# A nanobody interface with a MarR family regulator

## The starting interface

The starting design is a 126-residue nanobody that sits against a largely helical surface of its target, a DNA-binding MarR family transcriptional regulator from Roseobacteraceae. Every structure and outcome here is computed, and none comes from measurement.

Target sequence: MKQGIDDKRRMASVVLLERFVRDIYPIKHSKAIQPLQWSILRYLSEMPADRCEVRWIAEFLGLTRAPVTRAIATLEARNLVRQEINSQDARTKKVVLTEQGLHILASDPIILAAERIRQLSEPDQEQFMKSIRTLALKFGSDESEQY

Starting nanobody: EVQLVESGGGVVQPGGSLRLSCAASGFTFSSYPMYWYRQAAGIERELIASIVPTGYSNYVKSVKGRFTISRDNSENTMYLQMNSLRAEDTGLYYCAKDYPLEIDPDVPNPRESLYWGQGTLVTVSS

Residues are numbered sequentially along each chain, not by an antibody scheme. Binder Tyr35 in CDR1 and Asp98 in CDR3 hydrogen-bond to target His103. Target Glu99 takes a hydrogen bond from binder Tyr37 and a salt bridge from binder Arg111, while framework Leu47 lies against target Glu99, Leu102 and His103. In CDR2, Val52, Tyr56 and Asn58 together cover a nonpolar patch formed by target Leu105, Ala106 and Ile111.

Framework Lys61 and Lys64 hydrogen-bond to the target backbone between Leu44 and Met47, and Lys64 also pairs with target Glu46. In CDR3, Ile103 touches target Ile104, Pro110 touches target Gln100, and Asp106 forms a salt bridge with target Lys31.

Each trial makes one swap in the incumbent, the best design so far, and is judged against it.

## CDR1 and CDR3 around the target's His103 helix

Trial 1 makes the swap Tyr32→Glu in CDR1, where the tyrosine has no stable contact with the target. The swap is computed to be strongly favorable and is carried forward. Glu32 has no stable contact either, and binder Arg111 stops packing against target Glu99, so the contacts do not explain the gain.

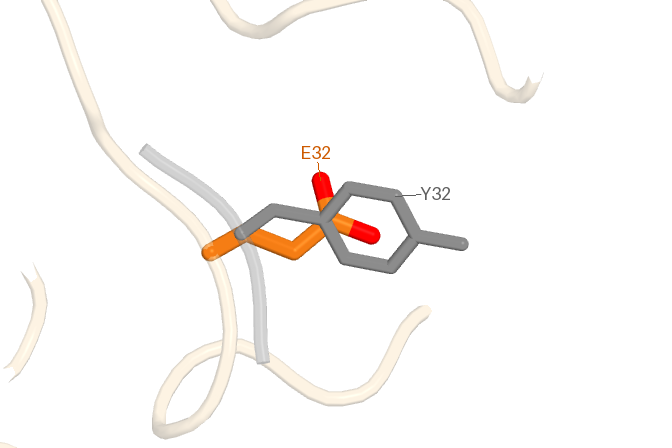
Binder Tyr32→Glu, with the old side chain in gray and the new one in orange; target residues, blue in close-ups, are too distant to appear. Here and below, any dashes link polar atoms that lie close in one sampled model; the text follows the consensus of the predictions, so the two can differ.

Trial 2 tests Pro110→Val in CDR3, where the proline no longer holds a steady target contact in the incumbent. This design is predicted to bind better and becomes the incumbent. Val110 rests against target Gln100 and His103, and binder Arg111 regains its packing with target Glu99. The branched side chain probably fills space along the helix that proline leaves open.

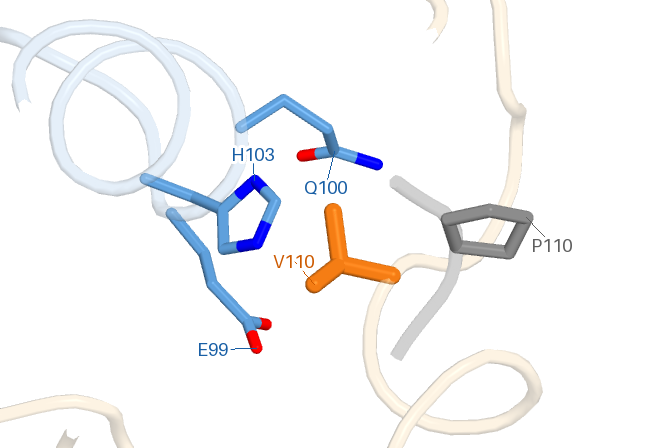
Binder Pro110→Val with target Glu99, Gln100 and His103.

In trial 3, Pro33→Val replaces a CDR1 residue that lies against target Ala106. The swap is predicted to destabilize the complex and is dropped. Valine still reaches Ala106, but binder Tyr35 no longer does. The compact proline ring may hold the loop so that both residues can meet the alanine.

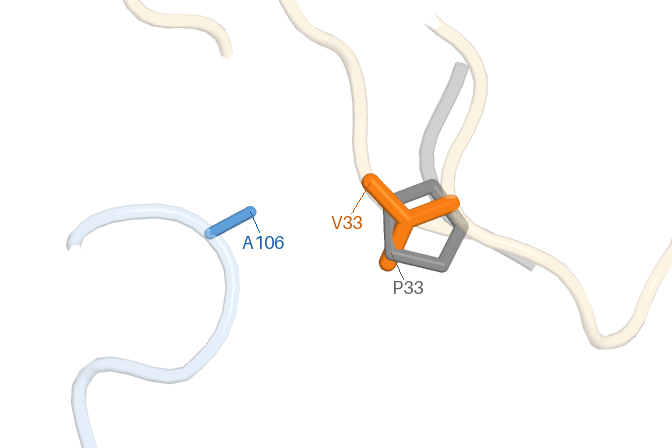
Binder Pro33→Val beside target Ala106.

Trial 4, Tyr35→Ile, changes the binder residue that hydrogen-bonds to target His103 and lies against both His103 and Ala106. It is computed to be strongly unfavorable, and tyrosine stays. The variant has no reliably modelled placement on the target, so its contacts cannot be read. Isoleucine lacks both the hydroxyl and the flat ring, and either loss could matter.

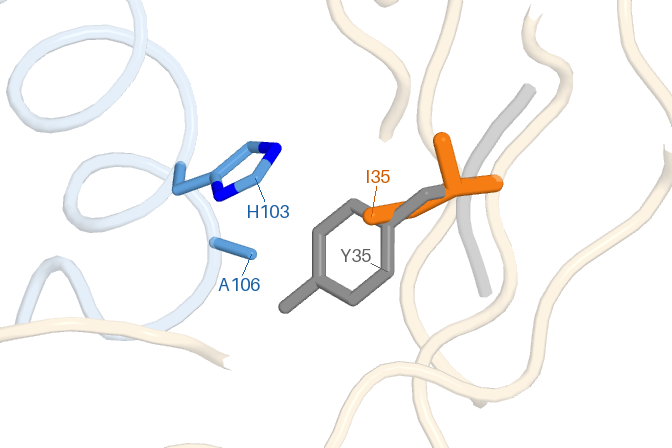
Binder Tyr35→Ile with target His103 and Ala106.

## Polar contacts of CDR2 and CDR3

Trial 5 introduces Asn58→Thr in CDR2. In the incumbent, this asparagine hydrogen-bonds to target Ser45 and touches target Leu105. The variant is predicted to bind worse and is set aside. Threonine meets target Leu102 instead, while in CDR3, Ile103 loses target His103 and Ile104, and Pro105 loses target Ile33. The shorter polar group probably cannot reach Ser45, and the distant losses suggest a shift in how the binder sits.

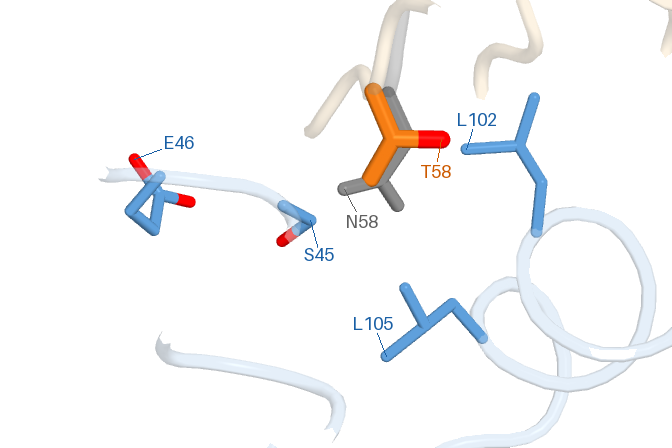
Binder Asn58→Thr among target Ser45, Glu46, Leu102 and Leu105.

Trial 6 makes Asp106→Asn in CDR3, where the aspartate's salt bridge is now with target Arg78. The swap is predicted to destabilize the complex greatly and is not kept. Asparagine only grazes target Lys31 and Arg78, and binder Ile103 parts from target Ile104. Because the amide is nearly the same size as the carboxylate, the lost negative charge is the likely cause.

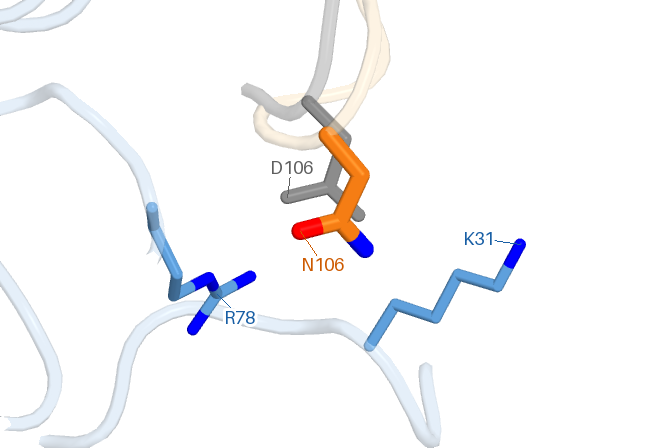
Binder Asp106→Asn with target Lys31 and Arg78.

In trial 7, Pro108→Arg alters a CDR3 residue in marginal contact with target Gln100. Predicted binding is essentially unchanged, and the incumbent stands. Arg108 makes a backbone hydrogen bond with Gln100 and binder Asn58 gains contact with target Leu102, but binder Ile103 loses target His103 and Ile104. The gains and losses may cancel.

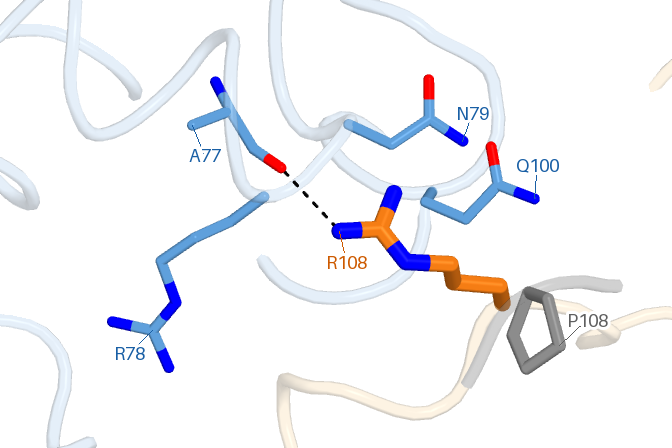
Binder Pro108→Arg near target Ala77, Arg78, Asn79 and Gln100.

Trial 8 tests Asn58→Glu, again replacing the binder's link to target Ser45 and Leu105. This design is predicted to bind much worse and is dropped. Its modelled arrangement is too uncertain to assign contacts. Glutamate cannot donate a side-chain hydrogen bond as the amide can, and its charge may be repelled by nearby target Glu46.

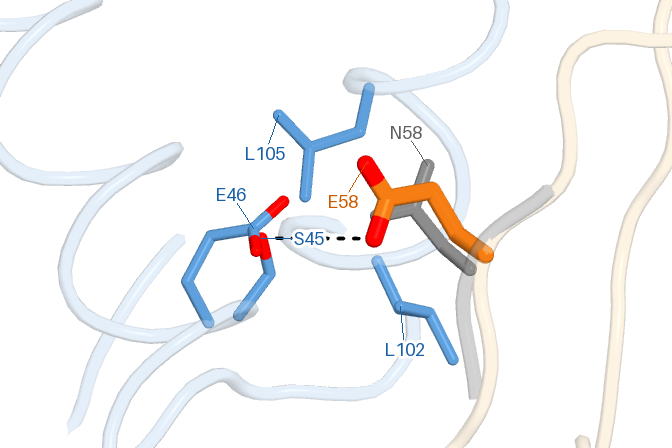
Binder Asn58→Glu with target Ser45, Glu46, Leu102 and Leu105.

Trial 9, Asp106→Ser, puts a small hydroxyl side chain in place of the binder's partner for target Arg78. The swap is computed to be highly unfavorable, and aspartate stays. Serine makes only glancing contact with target Lys31 and Arg78. As with asparagine, a neutral polar group appears unable to replace the salt bridge.

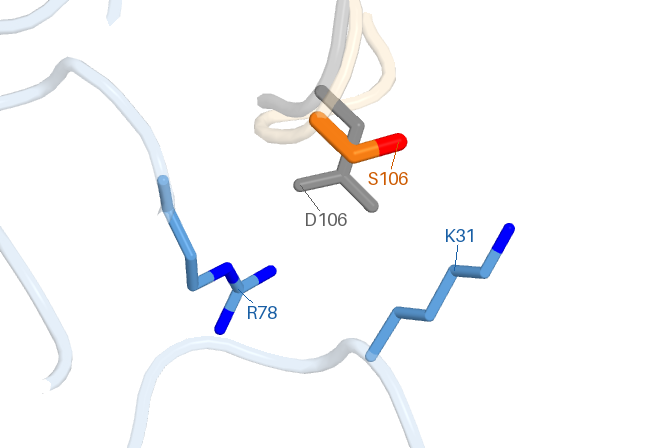
Binder Asp106→Ser beside target Lys31 and Arg78.

## The surface around target Leu105 and Ala106

Trial 10 makes Pro33→Ile at the CDR1 contact with target Ala106. The variant is predicted to bind worse and is not retained. Isoleucine keeps that contact, but binder Tyr35 loses its own with Ala106, and binder Asn58 loses its hydrogen bond to target Ser45. The resemblance to valine suggests that a branched side chain here displaces neighboring contacts.

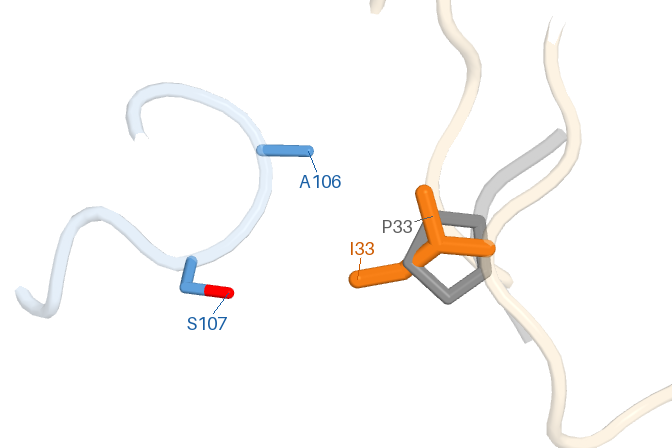
Binder Pro33→Ile with target Ala106 and Ser107.

In trial 11, Asn58→Ala shortens the binder side chain that spans target Ser45 and Leu105. It is predicted to destabilize the complex markedly, so the incumbent stands. Alanine only brushes target Ser45 and Leu102. Taken with threonine and glutamate, this suggests that the site needs both the reach and the neutral hydrogen-bonding group of asparagine.

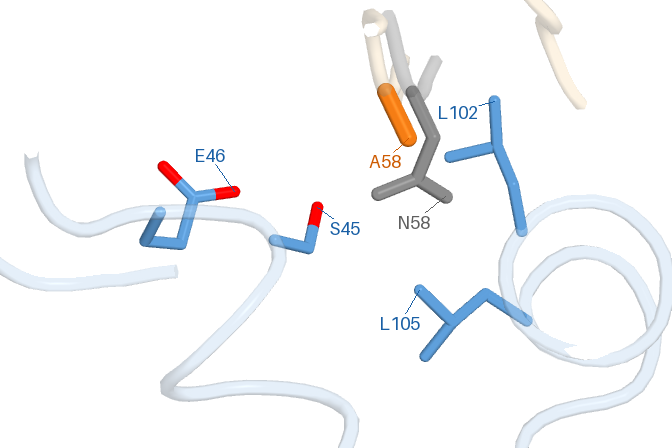
Binder Asn58→Ala among target Ser45, Glu46, Leu102 and Leu105.

Trial 12 tests Val52→Asn in CDR2, where valine sits against target Ala106 and Ile111. The swap is computed to be strongly unfavorable and is discarded. Asparagine keeps only Ile111. Binder Thr54 gains contact with target Glu115 and binder Tyr56 hydrogen-bonds to target Glu46, but binder Pro33, Ile103 and Pro105 lose target Ala106, His103 and Ile104, respectively. A polar amide probably suits this nonpolar patch poorly, and the new contacts do not appear to compensate.

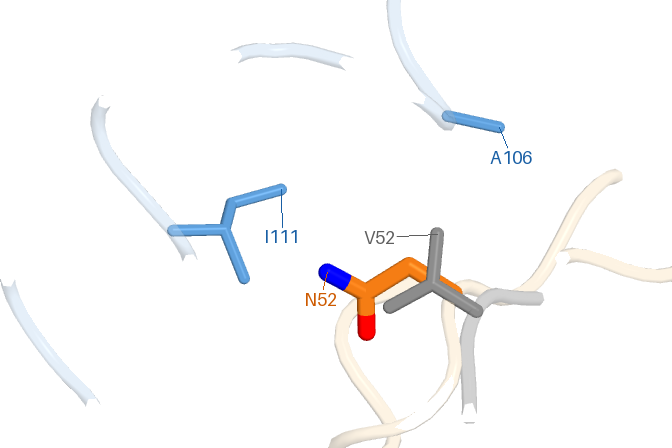
Binder Val52→Asn with target Ala106 and Ile111.

Trial 13, Pro33→Met, places a long, flexible side chain where the binder's proline meets target Ala106. The design is predicted to bind much worse, and proline stays. No dependable binding geometry emerges. All three replacements give up the ring and extend farther, so loop shape, limited room or both may be responsible.

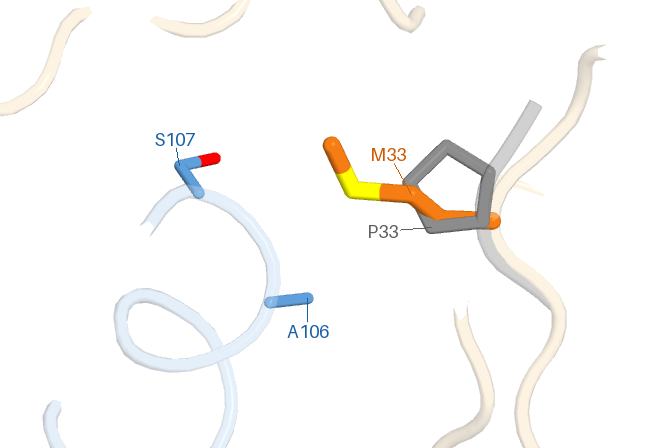
Binder Pro33→Met beside target Ala106 and Ser107.

## The CDR3 loop and the nonpolar face of CDR2

Trial 14 introduces Arg111→Tyr in CDR3, where the arginine lies along target Glu99 and forms a salt bridge with it. The swap is predicted to destabilize the complex greatly and is dropped. Tyrosine hydrogen-bonds to Glu99, but binder Tyr37 loses its packing there, binder Asn58 its bond to target Ser45, and binder Pro105 its contact with target Ile104. A neutral hydrogen bond seems a poor substitute for the charge pair.

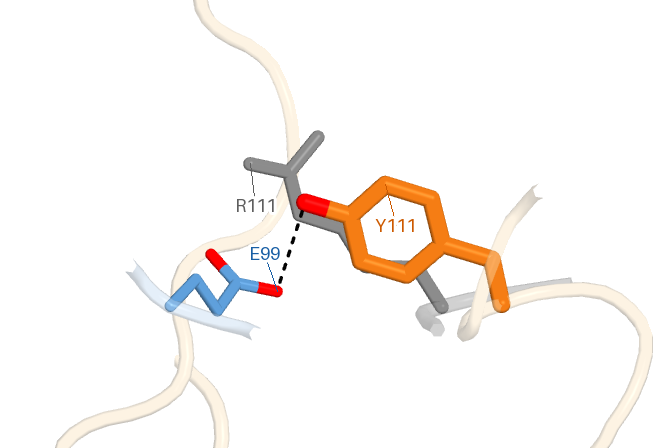
Binder Arg111→Tyr with target Glu99.

In trial 15, Val52→Trp enlarges the binder residue that touches target Ala106 and Ile111. It is computed to be highly unfavorable and is not kept. The binder cannot be placed with confidence, plausibly because the indole is too large for the space valine occupies.

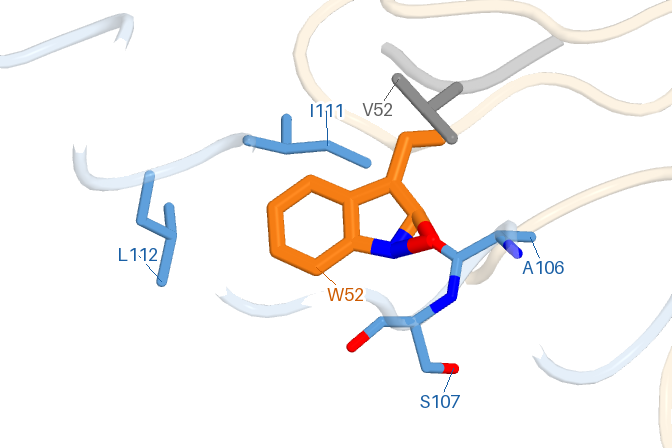
Binder Val52→Trp among target Ala106, Ser107, Ile111 and Leu112.

Trial 16 tries Val52→Phe at the same binder contact with target Ala106 and Ile111. The variant is predicted to bind much worse, and valine stays. Its position on the target is again uncertain. Since a polar residue and two aromatic ones all fare badly, the site probably needs a side chain that is both small and nonpolar.

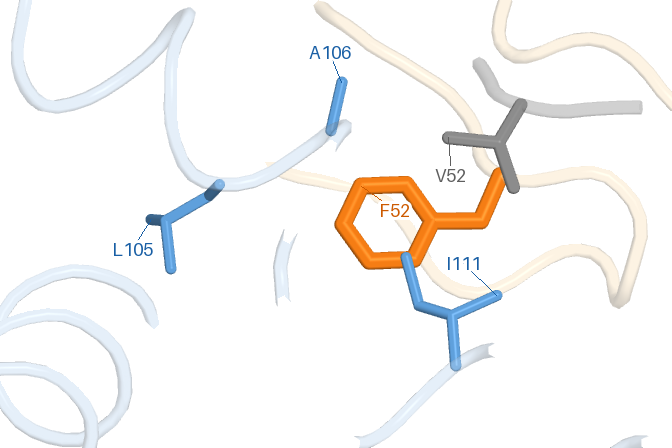
Binder Val52→Phe with target Leu105, Ala106 and Ile111.

Trial 17, Asp106→Gly, removes the binder side chain that pairs with target Arg78. The swap is computed to be strongly unfavorable and is set aside. Glycine scarcely reaches target Arg78 and Leu80, and binder Ile103 loses target His103 and Ile104. Added flexibility may contribute, but loss of charge is what all three swaps here share.

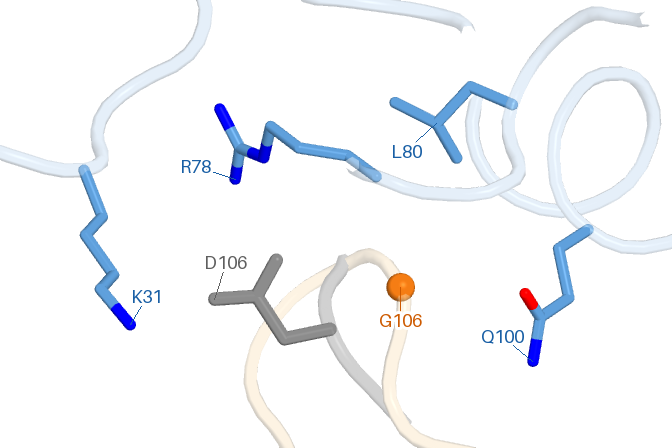
Binder Asp106→Gly near target Lys31, Arg78, Leu80 and Gln100.

Trial 18 makes Pro100→Tyr in CDR3, where the proline has no stable contact with the target. The swap is predicted to stabilize the complex and is carried forward. Tyr100 also makes no stable contact, although binder Asn58 now touches target Leu102. An indirect effect on loop shape is possible, but the contacts give no clear explanation.

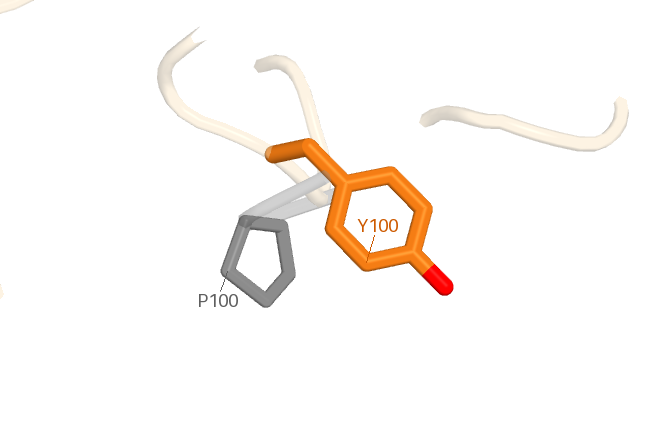
Binder Pro100→Tyr, with no target residue near enough to be drawn.

## The whole interface

The best design carries Tyr32→Glu, Pro110→Val and Pro100→Tyr. It is predicted to bind much better than the starting design, and its interface is modelled with confidence. Of the three new residues, only Val110 makes steady contact with the target.

Final nanobody: EVQLVESGGGVVQPGGSLRLSCAASGFTFSSEPMYWYRQAAGIERELIASIVPTGYSNYVKSVKGRFTISRDNSENTMYLQMNSLRAEDTGLYYCAKDYYLEIDPDVPNVRESLYWGQGTLVTVSS

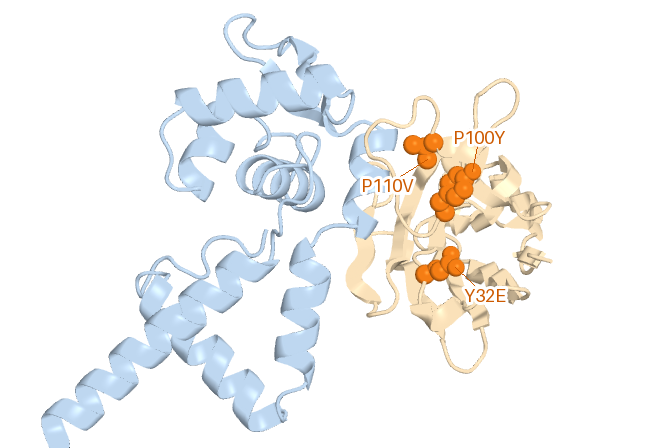
The final complex, with the target in pale blue, the binder in pale orange and the side chains that differ from the start as orange spheres.

The predictions favor a binder that covers the target's helical stretch from Glu99 to Ile111 and holds polar contacts around it. On the binder, they favor tyrosine at 35 for target His103, compact proline at 33 for target Ala106, small nonpolar valine at 52 for target Ala106 and Ile111, and valine over proline at 110 for target Gln100 and His103. They also favor a neutral amide at 58 for target Ser45, a negative charge at 106 for target Arg78, and a positive charge at 111 for target Glu99. Binder Tyr37, Leu47, Tyr56, Lys61, Lys64, Asp98 and Ile103 make contacts in both the starting and final designs, though no trial tests them.

The predictions disfavor neutralizing either CDR3 salt bridge, placing aromatic bulk or a polar amide at 52, lengthening the side chain at 33, and giving up the tyrosine at 35 or the amide at 58. Every predicted gain comes at a position with no steady target contact in the incumbent, so such positions look more promising to vary than those that already carry the interface.